# Tuning a minibinder against Mycobacterium EthD

The starting design is an 82-residue minibinder with three helices, and the model cannot say with confidence how it sits on its target, the ethyl tert-butyl ether degradation protein EthD from Mycobacterium. All structures and binding effects here are predictions, so experiments might show something different.

Target sequence: MPKAVLIVYTNPVSPERDAEYNKWYDETHLPEVLAVDGFVAASRYRVSAAQAKGVEAPPHRYVSVYEADTEDPQGLLDAMLEGAKDMHLSDSCDLRNASAALWEEITPRVTRA

Starting binder: MSEEEREKLAESSQRTFILKMAYYMAKKKVEENKAKYLEEDIKEVERYLEEADEAFEKMELIDMEEFDRLQDILLDILDEFR

Predicted structure:
């Protein structure tokens, strides 16, 4: 089965709502996205304080990586949008500066020898 | 399809995805806050939401001008109901 990842960058709308945003994301949003057929796993990450020197801060503090198995990448995205009609979206999440894209696997996982 | 056209299509699809997510959030926000506002103001906002929905259903790809217009409408709704 072909593999893909949906990578979503978001921020809370303000620092004061960071806890609300993360609680909603972990407890409500991740399960609702994973309920869409084709998604098999998810992980969330926060931008690290550790960065190469001189690197400008990225515009997003959080990223979600949704792993998918699909032979129909556009159909997966269509299913995600259809499912979104019933999702419980939080206004603590800043959609003005959100970024989302689906990435298709071109090299199977390579592990350390 | 040219490389330039493929890149334009990919960008349009990404923006449409984000707009549709914003649309559903705005729709839910309006529904949750109806009782706090005058009925005529809510009906006006609901008309704008219907316009956005019709635009999404009518075309999968929208040019940059239409994308900017729909985004402004949806963000104005989200700001008004914050």
């Amino acid at each position: 089965m072909p593999k893909a990842v949906l990578i979503v960058y978001t921020n809370p709308v303000s620092p004061e709502r960071d806890a609300e945003y993360n609680k909603w994301y972990d407890e409500t949003h991740l399960p609702e996205v994973l309920a869409v057929d084709g998604f098999v796993a998810a992980s969330r990450y926060r931008v690290s304080a550790a960065q190469a020197k001189g690197v400008e801060a990225p515009p997003h503090r959080y990223v979600s990586v949704y792993e998918a198995d699909t032979e129909d990448p556009q159909g997966l995205l269509d299913a995600m949008l259809e499912g979104a009609k019933d999702m419980h979206l939080s206004d603590s999440c800043d959609l003005r500066n959100a970024s989302a894209a689906l990435w298709e696997e071109i090299t199977p996982r390579v592990t350390r020898a | 399809m040219s490389e330039e056209e493929r890149e334009k299509l990919a960008e349009s699809s990404q923006r449409t995805f984000i707009l549709k997510m914003a649309y559903y959030m705005a729709k839910k926000k309006v529904e949750e806050n109806k009782a706090k506002y005058l009925e005529e103001d809510i009906k006006e906002v609901e008309r704008y939401l219907e316009e956005a929905d019709e635009a999404f259903e009518k075309m999968e790809l929208i040019d940059m001008e239409e994308f900017d217009r729909l985004q402004d409408i949806l963000l104005d709704i989200l700001d008004e109901f914050r």

Each mutant is built on the baseline, meaning the best design so far. Substitutions are always in the binder, and target residues are identified as such.

## 1. F17L+I18M

In this binder, F17L+I18M is predicted to leave binding about the same. Both helix 1 positions stay hydrophobic, and neither version settles convincingly on the target. The starting design remains the baseline.

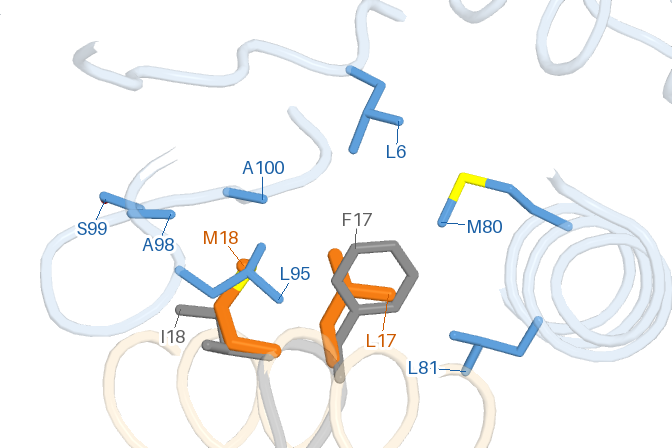
F17L+I18M with target M80, L81 and A98 to A100; close-ups show old side chains in gray, new ones in orange and target residues in blue. Dashes in these pictures mark polar contacts in a single prediction; the text goes by what most predictions agree on, which may be fewer bonds.

## 2. K20L+Y24I

With K20L+Y24I, the mutant likely ranks alongside the baseline. A charged side chain and an aromatic one on helix 1 become aliphatic, but the greasier surface brings no defined placement, and the pair is dropped.

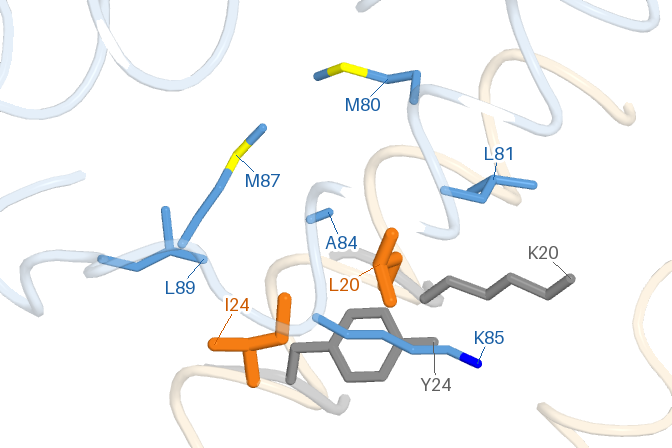
K20L+Y24I with target L81, A84 and K85.

## 3. M21Q+L75A

Per the model, M21Q+L75A probably lowers affinity. Position 21 on helix 1 turns polar, while position 75 on helix 3 shrinks. Lost hydrophobic surface is a plausible cause, though there is no reliable complex to check that against.

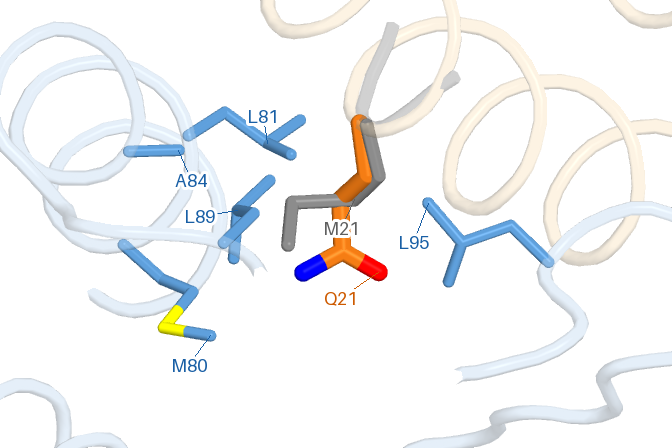
M21Q with target M80, L81 and A84.

## 4. Q14S+L75W

For Q14S+L75W, the computed verdict is neutral for binding. Helix 1 gets a smaller polar residue and helix 3 a bulky aromatic one. Docking remains uncertain, and the baseline stays.

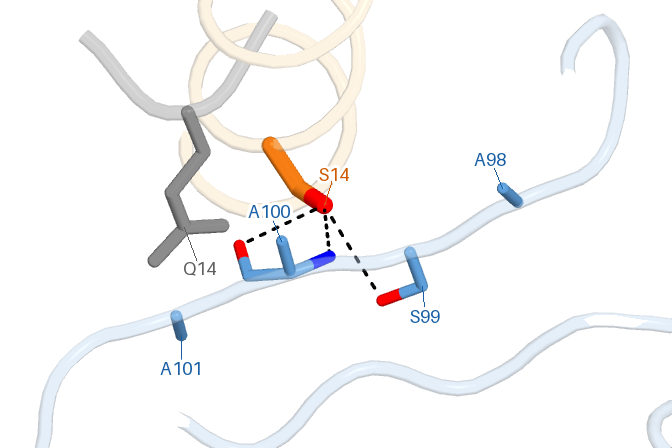
Q14S with target A98 to A101.

## 5. F17I+D79A

In this binder, F17I+D79A is not expected to alter binding appreciably. Contacts do emerge: I17 on helix 1 rests against target L77 and A100, while A79 on helix 3 has no consistent partner. Finding a hydrophobic patch does not by itself improve the ranking, and the pair is not kept.

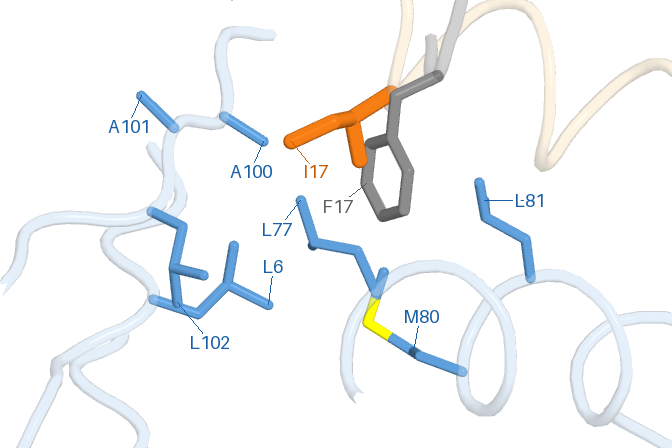
F17I with target L77, M80, L81 and A100.

## 6. F17L+I18L

With F17L+I18L, the binder likely ranks level with the baseline. As in mutant 1, this stretch of helix 1 changes shape but stays nonpolar, and its position on the target is unresolved.

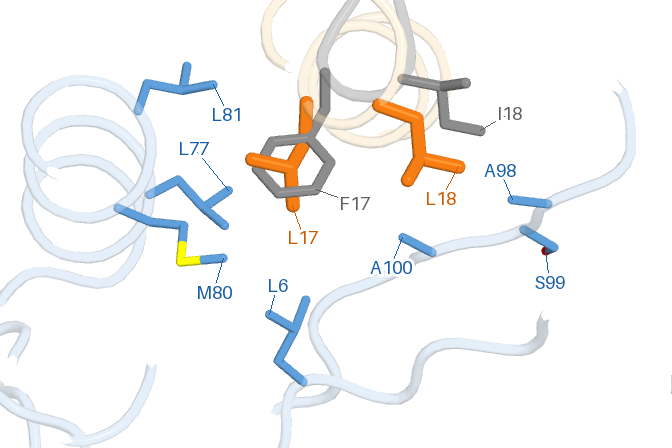
F17L+I18L with target L77, L81, A98 and S99.

## 7. I18E+L75S

According to the model, I18E+L75S probably weakens affinity. Hydrophobic residues on helices 1 and 3 give way to an acid and a small hydroxyl side chain. Both are costlier to bury, a tentative explanation since neither design docks reliably.

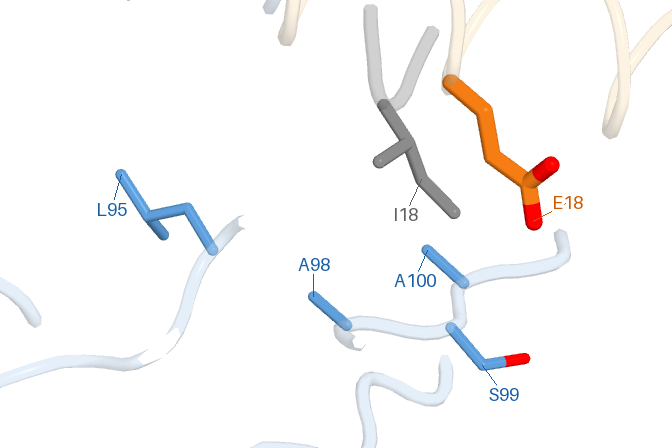
I18E with target L95, A98 and S99.

## 8. K20M+M25V

The predicted verdict on K20M+M25V is neutral. Helix 1 loses a positive charge at 20 and gains a shorter, branched residue at 25. No clear binding mode appears, so there are no contacts to compare.

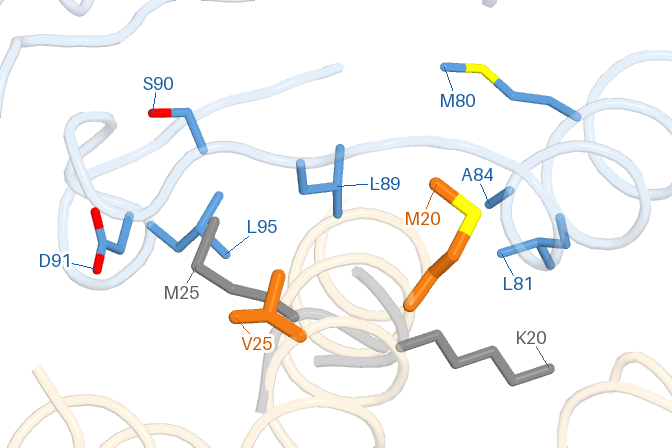
K20M+M25V with target L81, A84 and L89.

## 9. I18Q+M21R

In this binder, I18Q+M21R is predicted to reduce binding. Placement is still uncertain, but these helix 1 changes echo mutants 3 and 7, which also made 18 or 21 polar. That suggests these positions prefer hydrophobic residues, although neither is tested alone.

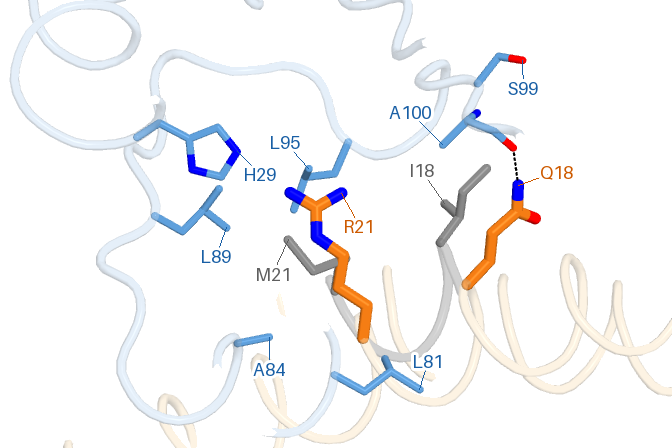
I18Q+M21R with target L81, A84, L95 and S99.

## 10. A22T+Q71M

With A22T+Q71M, the binder likely ranks above the baseline, and both substitutions carry forward. Unlike the start, this mutant has a defined placement. T22 on helix 1 meets target L95, while M71 on helix 3 lies against target L95 and R96.

Threonine adds a little bulk, and methionine replaces a polar amide with a flexible, nonpolar chain. They plausibly let both helices close around this target loop, but their contributions cannot be separated.

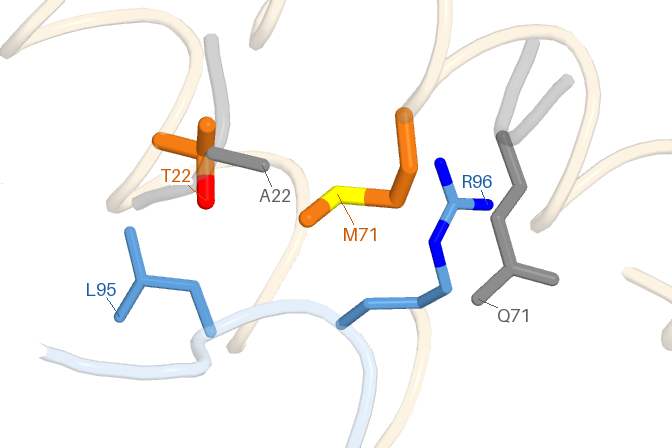
A22T+Q71M with target L95 and R96.

## 11. Q14P+D72E

Per the model, Q14P+D72E probably lowers affinity. In the new baseline, Q14 on helix 1 hydrogen-bonds to target S99, and D72 on helix 3 forms a salt bridge with target R96. The mutant no longer docks convincingly. Proline lacks a backbone NH and may distort helix 1, though the longer acid could also contribute.

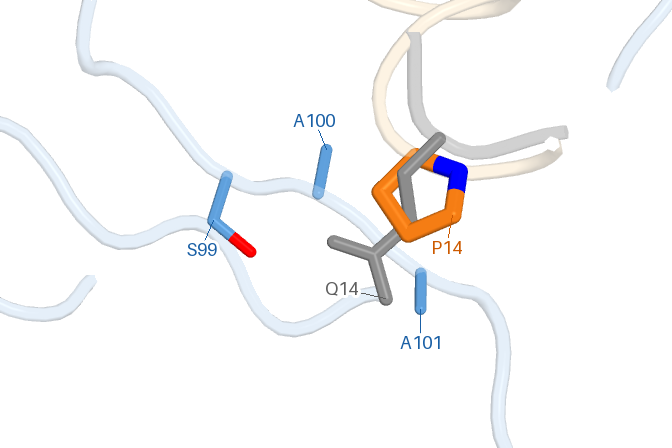
Q14P with target S99, A100 and A101.

## 12. D68E+D72E

D68E+D72E is computed to destabilize binding. Both helix 3 positions form salt bridges with target R96 before and after, so the contacts do not explain the loss. Perhaps the shorter aspartates hold the arginine with better geometry and less flexibility to give up.

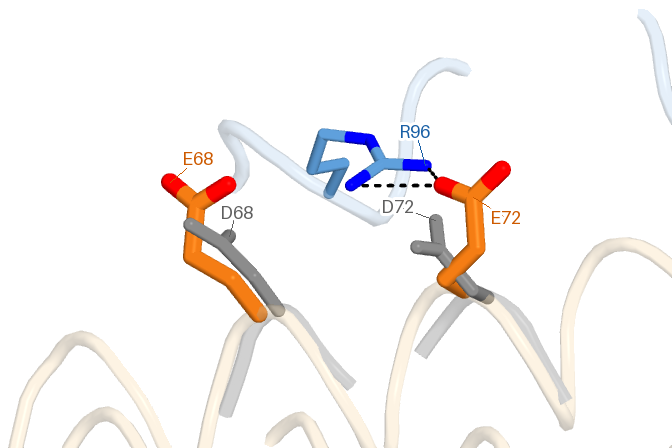
D68E+D72E with target R96.

## 13. Y24E+M25Y

In this binder, Y24E+M25Y leaves predicted binding about where it was. On helix 1, E24 keeps tyrosine's contacts with target A84 and K85 but loses target L81. Position 25 extends its reach from target L89 to target M87 and L95 as well, and binder Q14 picks up target A101. The gains and loss may cancel, and the baseline stays.

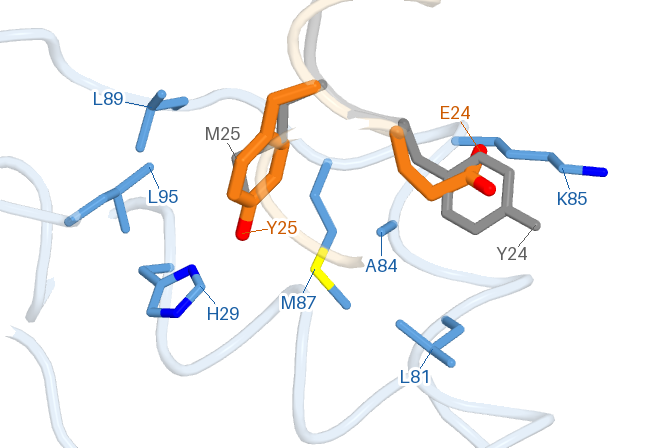
Y24E+M25Y with target L81, A84, K85, M87, L89 and L95.

## 14. K28R+L75F

With K28R+L75F, the binder likely ranks alongside the baseline and does not replace it. K28 on helix 1 lies against target K85, D86 and H88, whereas arginine only grazes that stretch. On helix 3, F75 adds target L95 to leucine's contact with target R96. Meanwhile, binder F17 loses target A100, and binder D68 loses its salt bridge, possibly offsetting the larger ring's packing.

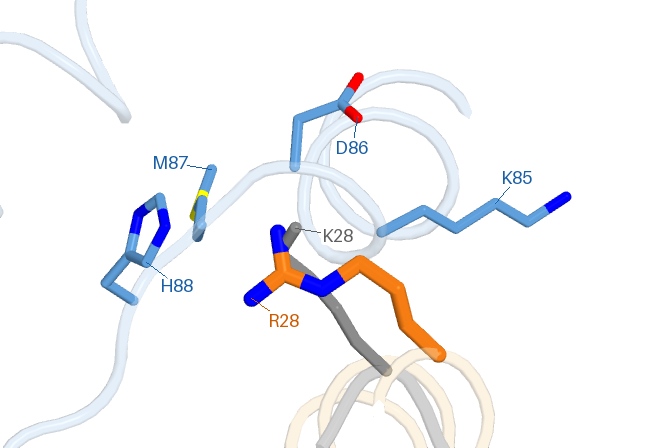
K28R with target K85 to H88.

## 15. Q14R+R15K

Per the model, Q14R+R15K probably boosts affinity, and this helix 1 pair joins the baseline. Position 14 trades its hydrogen bond to target S99 for packing against target A101. Where R15 had no lasting contact, K15 hydrogen-bonds to the backbone of target R96. Binder M25 also gains target A84.

Arginine's length may help it reach along the target strand, and lysine's amine suits a backbone carbonyl. Either could be responsible.

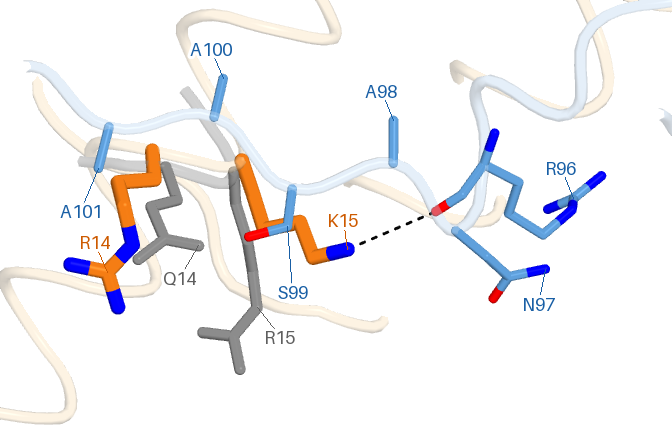
Q14R+R15K with target R96, S99 and A101.

## 16. M25I+K28M

For M25I+K28M, the modelled verdict is destabilizing. On helix 1, I25 retains target A84 and L89 but loses target M87, while M28 retains target K85 but loses target D86. Binder Y24 also slips off target K85, although binder D68 gains a backbone hydrogen bond to target R96. Isoleucine's shorter reach and the missing positive charge beside an aspartate are both plausible costs.

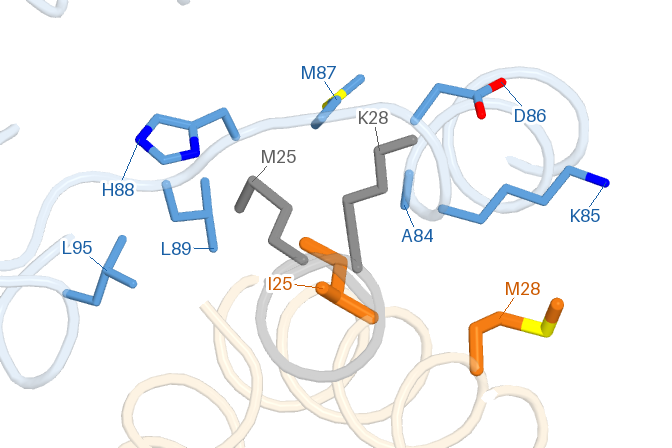
M25I+K28M with target A84 to L89.

## 17. K15R+I18R

In this binder, K15R+I18R is predicted to reduce binding sharply. Position 15 loses its hydrogen bond to the target backbone. I18 had nestled against target L95, A98 and S99; R18 instead hydrogen-bonds to the backbone of target L95 and R96. Binder M25 loses target A84, and binder M71 loses target L95.

A long, charged residue at 18 probably disrupts the packing, consistent with mutants 7 and 9. Binder D79 no longer crowds the like-charged target D91, but any relief is insufficient.

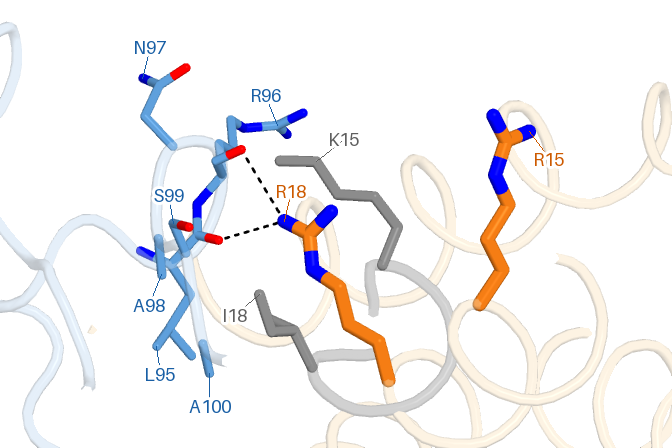
K15R+I18R with target L95, R96, A98 and S99.

## 18. K29N+R47E

With K29N+R47E, the binder likely ranks far above the baseline and replaces it. K29 on helix 1 only brushed target L89, and N29 has no persistent contact. Position 47 on helix 2 has none in either form.

Elsewhere, binder E32 now meets target H88, binder D68 gains a backbone hydrogen bond to target R96, and binder R82 eases away from target D91. Direct contacts do not explain so large a gain; lower net charge or a subtle helix shift might.

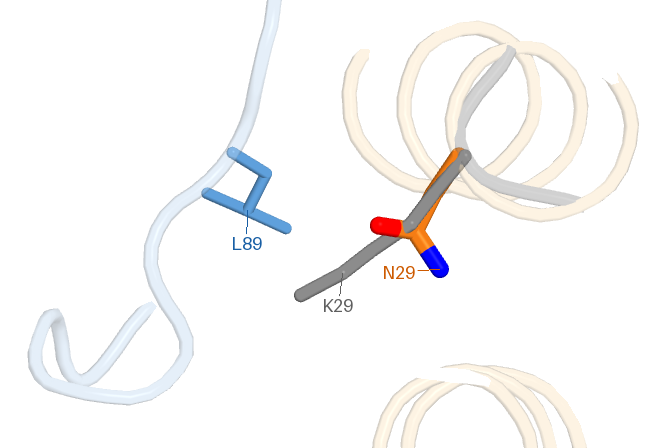
K29N with target L89.

## 19. M25Y+R82K

Per the model, M25Y+R82K probably lowers affinity by a wide margin. Y25 on helix 1 keeps target M87 and L89 but exchanges target A84 for L95. At the binder's C-terminus, K82 turns a glancing contact with target D91 into a salt bridge.

Binder K28 gains target M87 and H88, and binder L75 gains target R96. However, binder E32 loses target H88, and target R96 loses both binder F67 and the backbone hydrogen bond with binder D68. This rearrangement may be the cost. M25Y was tolerated alongside Y24E on an earlier baseline, so tyrosine alone cannot be blamed.

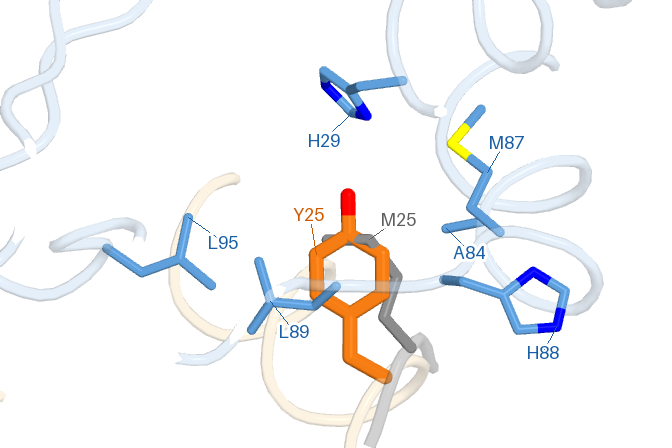
M25Y with target A84, M87, L89 and L95.

## What this target wants from a binder

The best design is mutant 18, which carries Q14R+R15K+A22T+K29N+R47E+Q71M. It ranks far above the start and has a confidently predicted interface.

Final binder: MSEEEREKLAESSRKTFILKMTYYMAKKNVEENKAKYLEEDIKEVEEYLEEADEAFEKMELIDMEEFDRLMDILLDILDEFR

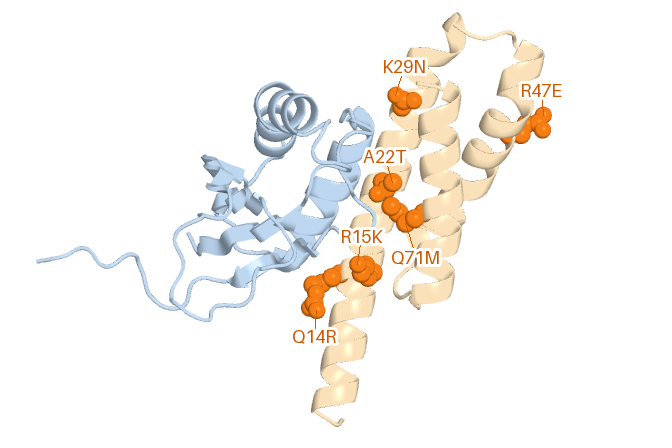
The final complex, with the target in pale blue, the binder in pale orange and side chains that differ from the start as orange spheres.

The predictions favor a largely hydrophobic face on helix 1. Binder F17, K20, M21 and Y24 cover the target helix from L77 to K85, and binder M25 spans target A84, M87 and L89. Binder I18 fits against target A98 and S99. Long charged residues suit the edges, with R14 at target A101, K28 at target K85 and D86, and E32 hydrogen-bonded to target H88.

The target's L95 and R96 form the other anchor. The favored arrangement puts compact T22 and flexible M71 against the leucine, and surrounds the arginine with nonpolar F67 and M71 plus salt bridges from D68 and D72. Binder L78 adds packing against target L89. Binder D79 remains near the like-charged target D91, and the only mutant that removed this acid was neutral.

Since all substitutions came in pairs, the cautions are inferences. The predictions disfavor polar or charged residues at binder positions 18 and 21, proline at 14, lengthening both aspartates at 68 and 72, and shortening 25 while neutralizing 28. They also favor judging the whole interface, because a new salt bridge can accompany a large loss, and substitutions without steady target contacts can bring a large gain.